# Reviewing a minibinder against a thioesterase domain

The site on this target, a thioesterase domain-containing protein from Alphaproteobacteria, posed a mixed chemical problem. Its β-strands exposed valines, a leucine and a phenylalanine alongside arginines and a lysine, so a binder had to cover nonpolar surface while accommodating positive charge.

Target sequence: MDGGAENSSSSRLVETGEWAGWRTWQGMDPFEDQSGPFYFREDETGRVTCAFRAEPKHMNGGGFMHGGCMMTFADFCLFAIAWRDLAGSHAVTVSLNGEFVGPARPGDLITATGEVVRAGGALLFVRGLISTGSSPMLNFSGVIKRIRSR

Starting binder, a helical protein of 89 residues: SSRRRELDEDDFEDFIETLDEARDDGFSPRTLVAAFFAFLNSGFPDDALRSSPPYRRFARRANELLSDDGADSDAVFRLIVEFARDLAQ

Computed backbone of the complex, before any changes:
């Protein structure tokens, strides 16, 4: 996902269950297959929301979500937020930065929103916020690079 | 190496414009440098550029600017533009 073998056009629409109507790359990214599942959807205005339900496997030794899990989800969010801009291309993460500002626990619904701030022919600059309910968890920003197929 | 093509003048112009806009949007000097290295790596995958003295001098200068408490995105952007223009010649 963060520049692996697949682009945003290969995401799968979830047909049943809690996540019906959301999209995912589950089954397509070995790292995210273990750390996820993560989901995204686009509303009728083109705004992307990313989400997942926190599980015990996502926690650190203190029982709160591991910072690495938050960063893994933030990486997913860069690509999901930019998915329309990336359609038809592979991409890789160049930079991912964040400030950890709040915790999460098992069962929490983790959500993210954001924007593609600038999109060039080679690079996309993305910002977003991960939250649980109204409580912010991680401010993040990053850069992803298009990889042209030849 | 085989999946990439060399960058042309239009690629550099597009990148510089995008980077300038990102600078105006407040992306940090460190992020701008990372973006430029990533841009160059996509265009010169096996290339002599990354091992060349001009590239190494640019990289050292960029790192020095990033280590300076007073470094800002304008200084980093100017350094990037200067090096990019040298490459375009």
């Amino acid at each position: 996902m963060d520049g692996g073998a697949e682009n945003s056009s290969s995401s799968r629409l979830v047909e049943t269950g809690e996540w019906a109507g959301w999209r995912t790359w589950q089954g397509m990214d070995p790292f995210e297959d273990q750390s996820g599942p993560f989901y995204f959807r686009e509303d009728e205005t083109g705004r992307v929301t990313c989400a997942f339900r926190a599980e015990p496997k996502h926690m650190n030794g203190g029982g709160f979500m591991h910072g690495g899990c938050m960063m893994t989800f933030a990486d997913f969010c860069l690509f999901a937020i930019a998915w329309r801009d990336l359609a038809g291309s592979h991409a890789v993460t160049v930079s991912l930065n964040g400030e950890f500002v709040g915790p999460a626990r098992p069962g929490d619904l983790i959500t993210a929103t954001g924007e593609v701030v600038r999109a060039g022919g080679a690079l996309l600059f993305v910002r977003g916020l991960i939250s649980t309910g109204s409580s912010p968890m991680l401010n993040f920003s990053g850069v992803i690079k298009r990889i042209r197929s030849r | 190496s085989s999946r990439r093509r060399e960058l042309d003048e239009d690629d550099f112009e597009d990148f510089i414009e995008t980077l300038d806009e990102a600078r105006d949007d407040g992306f940090s000097p460190r992020t701008l440098v990372a973006a430029f290295f990533a841009f160059l790596n996509s265009g010169f995958p096996d290339d002599a550029l990354r091992s060349s003295p001009p590239y190494r001098r640019f990289a050292r200068r960029a790192n020095e600017l990033l280590s300076d408490d007073g470094a800002d995105s304008d200084a980093v952007f100017r350094l990037i533009v200067e090096f990019a223009r040298d490459l375009a010649q």

All structures and binding effects here were model predictions, and experiments might show something different.

In the starting model, the binder's first helix lay across the strands. Its Phe15 rested on target Leu123, Thr18 and Ala22 met target Phe125, and Glu21 and Asp25 formed salt bridges with target Arg118. Binder Phe27, in the following loop, covered target Val117 and Phe125, while Ala35 and Ala38 of the second helix met target Phe125 and Val94, respectively.

Each candidate was made from the running best, initially this design, and compared with it. Substitutions always refer to the binder.

## Arg3 to Glu, Phe27 to Ala and Thr31 to Leu

This candidate was predicted to bind far worse and was dropped. No reliable bound arrangement emerged. Alanine removed the ring that had covered target Val117 and Phe125, and leucine added bulk where threonine had grazed target Ser95, Asn97, Phe125 and Val143. Either could have spoiled the fit. Binder Arg3 had only brushed target Arg150.

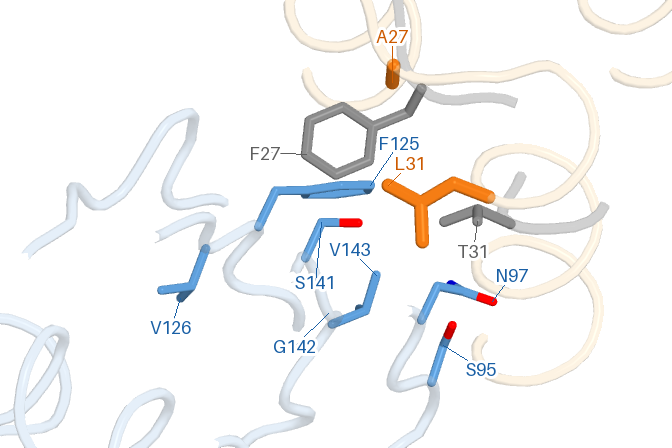
Phe27 to Ala and Thr31 to Leu near target Asn97, Phe125 and Val143, with old side chains gray, new ones orange and target residues blue. Each close-up shows one of several predicted models, with close polar atoms joined by dashes; the discussion ignores those that don't recur across predictions.

## Arg5 to His and Phe27 to Ile

The modelled interaction got much weaker, and neither substitution was kept. Binder Arg5 had sat near the like-charged target Arg148. Isoleucine kept position 27 nonpolar, but its branched shape may have been a poor replacement for a flat ring against target Val117 and Phe125. The model could not place this binder dependably, so that remained an inference.

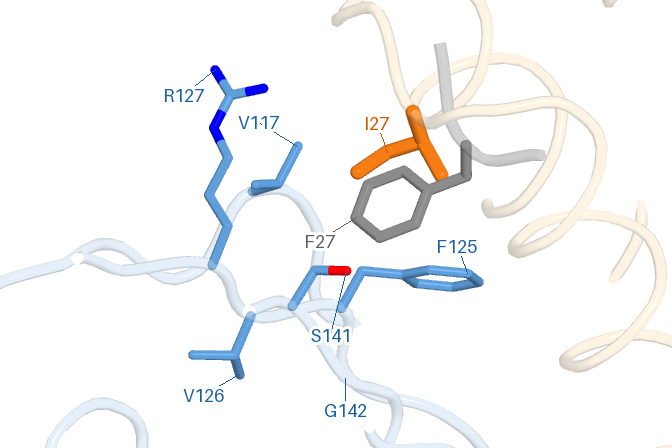
Phe27 to Ile beside target Val117, Phe125 and Ser141.

## Phe15 to Tyr and Phe27 to Tyr

The predicted effect was strongly negative, and the starting design stayed. Both rings had lain on nonpolar surface, Phe15 on target Leu123 and Phe27 on target Val117 and Phe125. An added hydroxyl needs room and a hydrogen-bond partner, which one or both sites may have lacked. No trustworthy complex was available to tell them apart.

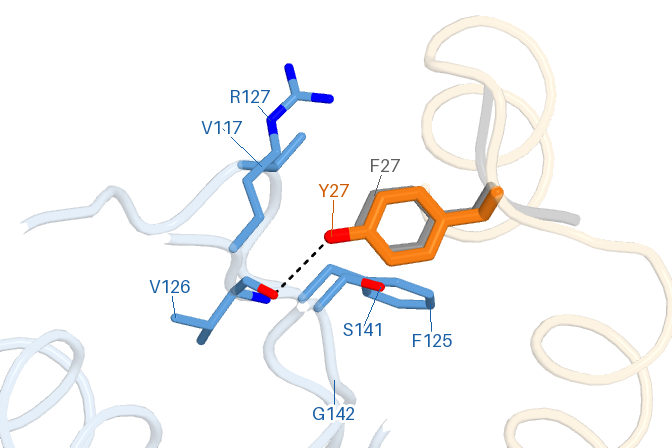
Phe27 to Tyr near target Val117, Phe125 and Arg127.

## Thr18 to Ser and Leu19 to Tyr

This pair was predicted to bind about as well as the running best and was not adopted. Serine gave up threonine's packing on target Gly120 and Phe125 but touched and hydrogen-bonded to target Arg118, which also gained a salt bridge from binder Asp14. Tyr19 lost leucine's faint contact with target Phe125. Polar gains seemed to offset nonpolar losses.

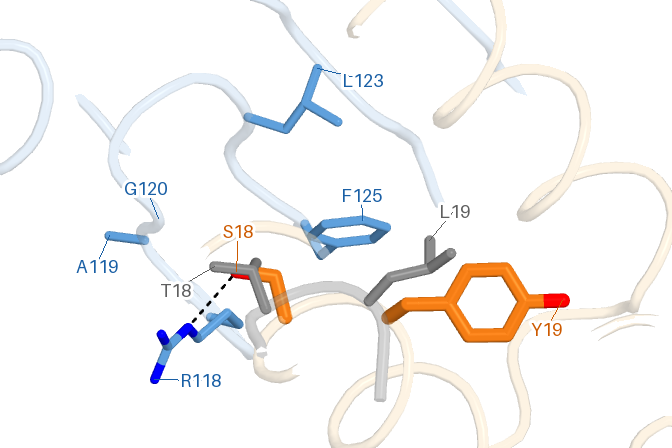
Thr18 to Ser and Leu19 to Tyr near target Arg118, Gly120 and Phe125.

## Phe15 to Trp, Gly26 to Glu and Ser42 to Val

The result was expected to be a much weaker binder and was discarded. Its position on the target became uncertain. Tryptophan may have been too large against target Leu123, or losing glycine may have strained the binder's loop, although Gly26 had made no lasting contact. Valine offered no polar partner to target Lys145, which Ser42 had skimmed.

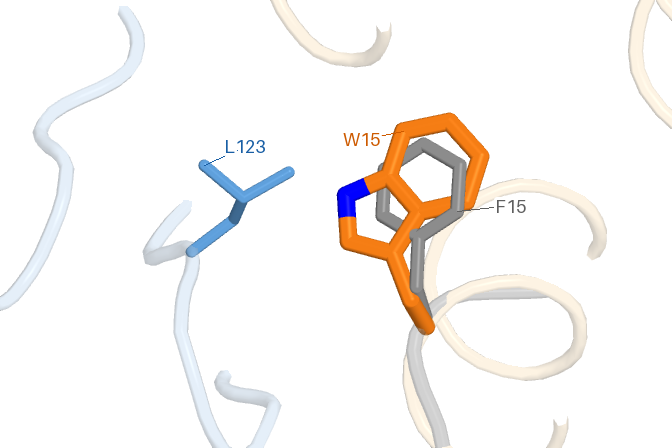
Phe15 to Trp beside target Leu123.

## Arg3 to Phe, Arg5 to Tyr and Thr31 to Leu

Predicted binding was again far worse, leaving the running best unchanged. The aromatic residues replaced arginines near target Arg150 and Arg148, but no credible complex formed. Both candidates carrying Leu31 had now fared this way, suggesting little room beside target Asn97 and Val143, though that substitution was never tested alone.

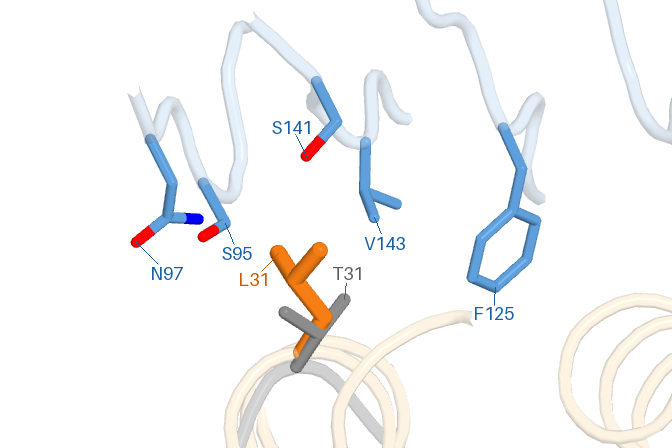
Thr31 to Leu among target Ser95, Asn97, Phe125 and Val143.

## Arg5 to Gly, Asp47 to Glu and Glu64 to Arg

The predicted effect was neutral, and the set was left behind. Glycine removed a positive charge near target Arg148, while binder positions 47 and 64 stayed clear of the target. Any repulsion from this terminal loop had apparently cost little.

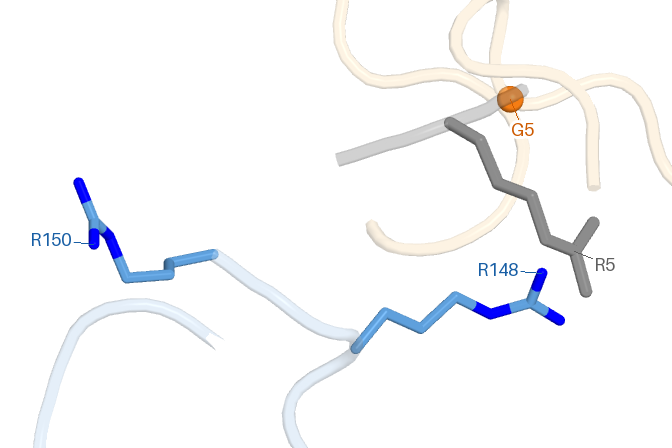
Arg5 to Gly near target Arg148 and Arg150.

## Glu21 to Asp, Ala38 to Val and Ser42 to Lys

This candidate was predicted to bind much more weakly and was rejected. With no dependable model of the complex, several explanations remained open. Aspartate shortened the side chain that had paired with target Arg118, valine enlarged a residue already against target Val94, and lysine brought positive charge toward target Lys145.

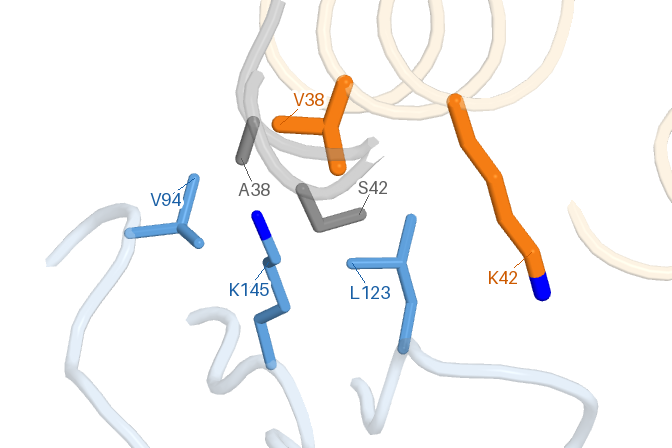
Ala38 to Val and Ser42 to Lys near target Val94, Leu123 and Lys145.

## Phe15 to Trp and Thr31 to Val

The modelled interaction weakened sharply, so the starting design remained the running best. Again the binder found no convincing placement. Trp15 had appeared in an earlier large loss, making crowding at target Leu123 plausible. However, valine also removed threonine's hydroxyl near target Ser95 and Asn97, a polar spot where it may have been useful.

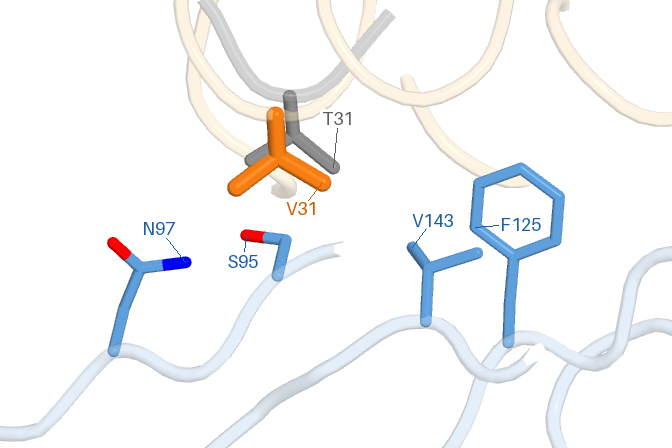
Thr31 to Val near target Ser95, Asn97, Phe125 and Val143.

## Arg3 to Glu and Glu21 to Val

This candidate was expected to be a far stronger binder and became the running best. Val21 lost the salt bridge to target Arg118 but still packed against it, perhaps suiting the nonpolar part of arginine's long side chain. Glu3 made no lasting contact, although reversing that charge could have favored a positively charged site.

Binder Asp25 also exchanged its backbone hydrogen bond to target Arg127 for a salt bridge, while coming near the like-charged target Glu115. Neither substitution could be credited alone.

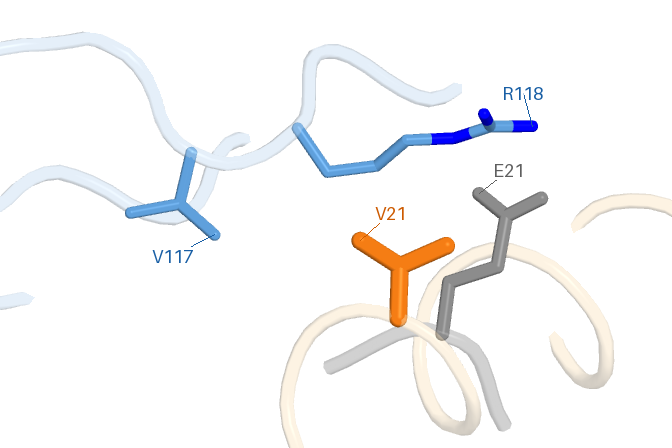
Glu21 to Val beside target Val117 and Arg118.

## Arg4 to Lys, Arg5 to Gly and Ser42 to Asp

Predicted binding was essentially unchanged, and the candidate was not kept. Asp42 turned a glancing contact with target Lys145 into packing and a salt bridge, Gly5 removed the charge near target Arg148, and position 4 had no stable contact before or after. These attractive electrostatic changes produced no net benefit here.

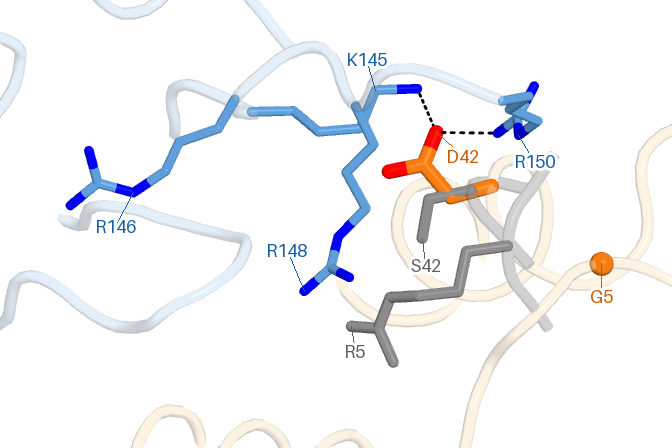
Ser42 to Asp and Arg5 to Gly near target Lys145, Arg148 and Arg150.

## Arg5 to Asn and Arg23 to Ala

The predicted effect was negative, so both were set aside. Asn5 no longer put a like charge near target Arg148, and binder position 23 had no persistent target contact in either form. The contacts did not explain the loss.

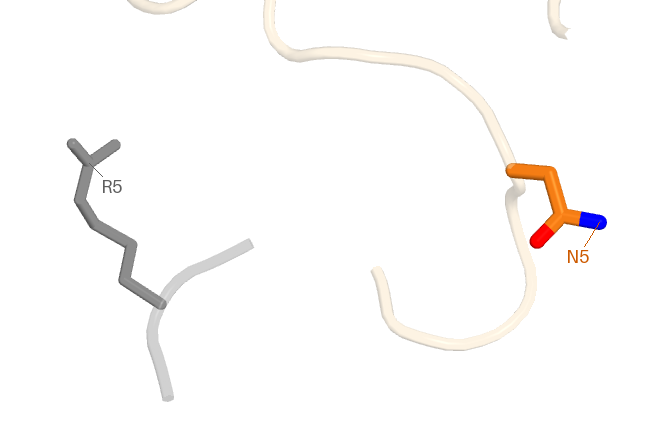
Arg5 to Asn, with the old binder laid onto the new pose and no target residue close enough to draw.

## Asp25 to Ala, Ser42 to Asp and Ala59 to Arg

The combination was predicted to bind more tightly and took over as the running best. Ala25 gave up packing on target Val117 and the salt bridge to target Arg127, but escaped the negative charge of target Glu115 and made a backbone hydrogen bond to Arg127. Asp42 again paired with target Lys145, while Arg59 stayed off the interface.

Since Asp42 had also appeared in a neutral candidate, relief at position 25 was a plausible contributor, though unproven.

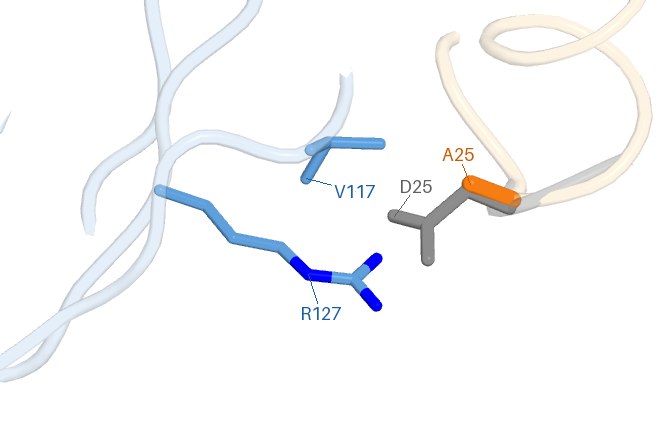
Asp25 to Ala beside target Val117 and Arg127.

## Arg4 to Lys and Asp74 to Arg

The modelled interaction stayed about the same, and the running best was retained. Neither binder position held a contact with the target before or after. Even the charge reversal in the fifth helix seemed to matter little.

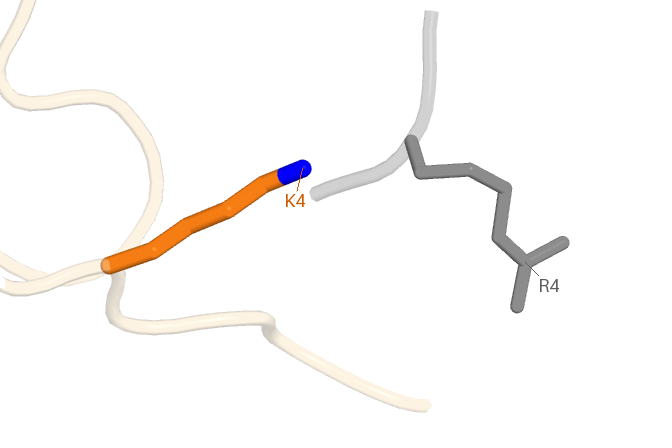
Arg4 to Lys, with the old binder laid onto the new pose and no target residue near enough to show.

## Arg4 to Lys and Phe77 to Tyr

This candidate was expected to be neither a stronger nor a weaker binder and was passed over. Both substitutions were conservative, and neither engaged the target, consistent with the lack of effect.

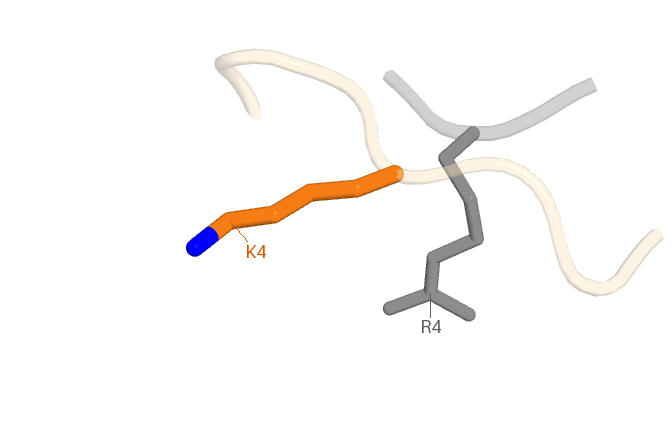
Arg4 to Lys, with no target residue within drawing distance.

## Phe15 to Arg, Ala22 to Arg and Ala38 to Phe

The predicted effect was severely negative, and all three were discarded. The model no longer settled on a bound arrangement. Arginines replaced nonpolar residues that had rested on target Leu123 and Phe125, and a large ring replaced the methyl against target Val94. Buried charge and crowding were both likely costs.

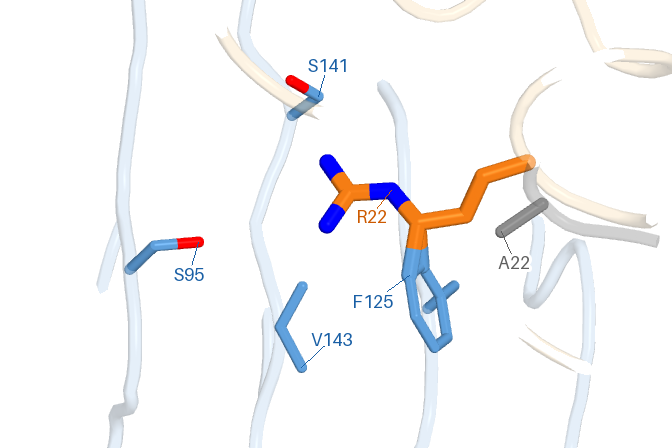
Ala22 to Arg near target Ser95, Phe125, Ser141 and Val143.

## Glu6 to Arg, Phe15 to Tyr and Glu17 to Arg

This set was predicted to bind worse and was not carried forward. In the running best, binder Glu17 had packed on target Arg118 and formed a salt bridge with it, whereas Arg17 faced it with a like charge, a plausible penalty. Arg6 lost a faint contact with target Arg150.

Tyr15 still lay on target Leu123, so tyrosine could be accommodated there, and binder Leu19 gained packing on target Phe125.

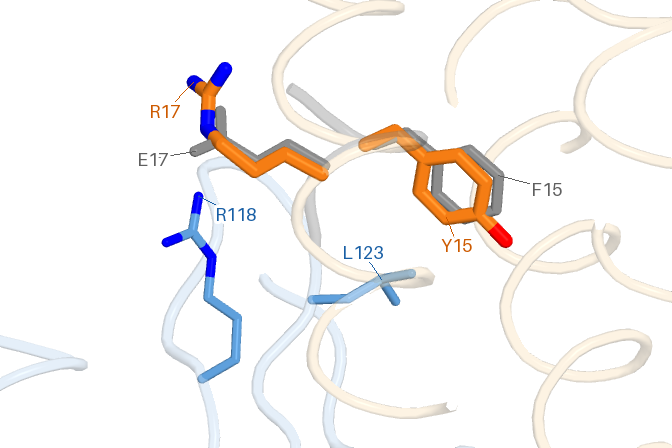
Glu17 to Arg and Phe15 to Tyr beside target Arg118 and Leu123.

## Glu17 to Lys, Val21 to Asp and Phe27 to Trp

The modelled interaction got weaker, and the running best stood. Lys17 lost the salt bridge to target Arg118, while Asp21 made one. Trp27 kept phenylalanine's contacts with target Val117, Phe125 and Ser141 and reached target Val126 and Arg127 as well.

Binder Arg5 gained a backbone hydrogen bond to target Arg148, but binder Ala35 lost its packing on target Phe125. The larger ring may have displaced the second helix, though the charge changes could also have been responsible.

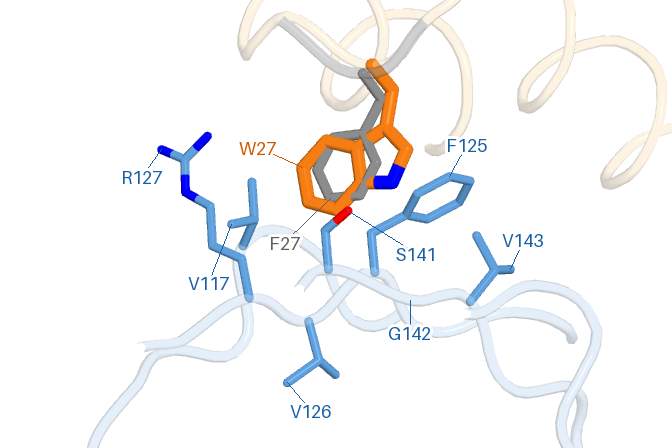
Phe27 to Trp among target Val117, Phe125, Val126, Arg127 and Ser141.

## Glu17 to Asp, Ala34 to Thr and Gly43 to Ala

This candidate was predicted to bind better and became the running best. The contacts offered little explanation. Asp17 lost the salt bridge and only grazed target Arg118, binder Asp14 lost packing on target Gly120, and Thr34 added a light touch on target Ser95 to that on Val94. Ala43 did not engage the target, but replacing glycine may have steadied the second helix.

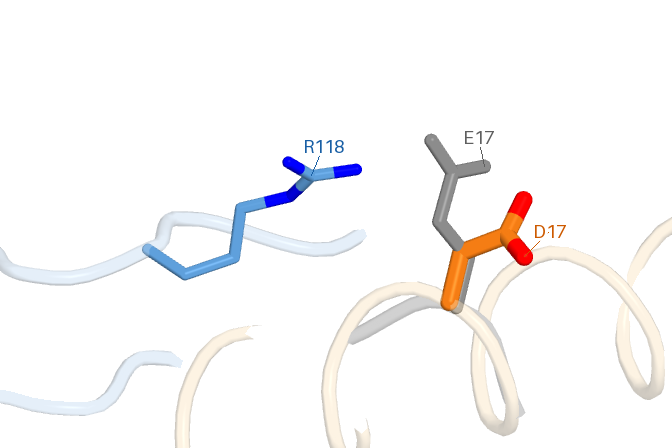
Glu17 to Asp beside target Arg118.

## The resulting design

That candidate was the overall best, predicted to bind far better than the start and modelled with a confident interface. It carried Arg3 to Glu, Glu17 to Asp, Glu21 to Val, Asp25 to Ala, Ala34 to Thr, Ser42 to Asp, Gly43 to Ala and Ala59 to Arg.

Final sequence: SSERRELDEDDFEDFIDTLDVARDAGFSPRTLVTAFFAFLNDAFPDDALRSSPPYRRFRRRANELLSDDGADSDAVFRLIVEFARDLAQ

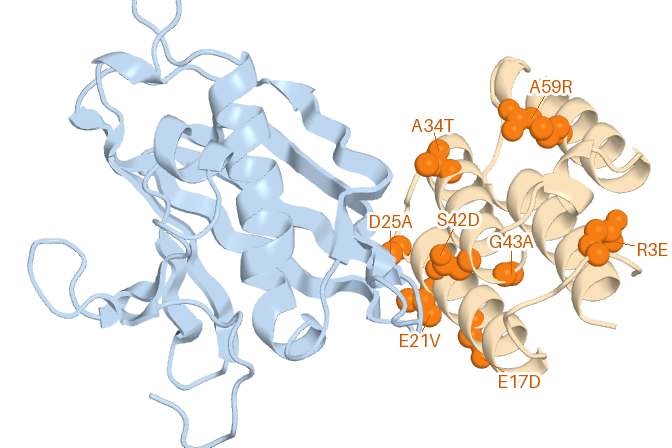
The whole final complex, with the target pale blue, the binder pale orange and side chains that differ from the start as orange spheres.

## What this target wants from a binder

The predictions favored a close nonpolar fit around target Phe125, supplied by binder Thr18, Ala22, Phe27 and Ala35. Phe27 also covered target Val117 and Ser141, with binder Phe15 on target Leu123 and Ala38 on target Val94. Every candidate that replaced either phenylalanine, altered Thr31 or enlarged Ala22 or Ala38 was predicted to bind worse. All carried several substitutions, so the case for keeping these residues rested on a pattern.

Around that core, the favored design placed valine at binder position 21 against target Arg118, alanine at 25 with a backbone hydrogen bond to target Arg127, and aspartate at 42 against target Lys145. Binder Asp14 hydrogen-bonded to the backbone of target Gly121, and Leu7 packed on target Arg148.

The predictions argued against extra bulk in the core and against positive charge at binder positions 15, 17, 22 and 42. They did not reward salt bridges as such, since every retained step removed one. They favored preserving the nonpolar fit first, then placing acids selectively, away from target Glu115.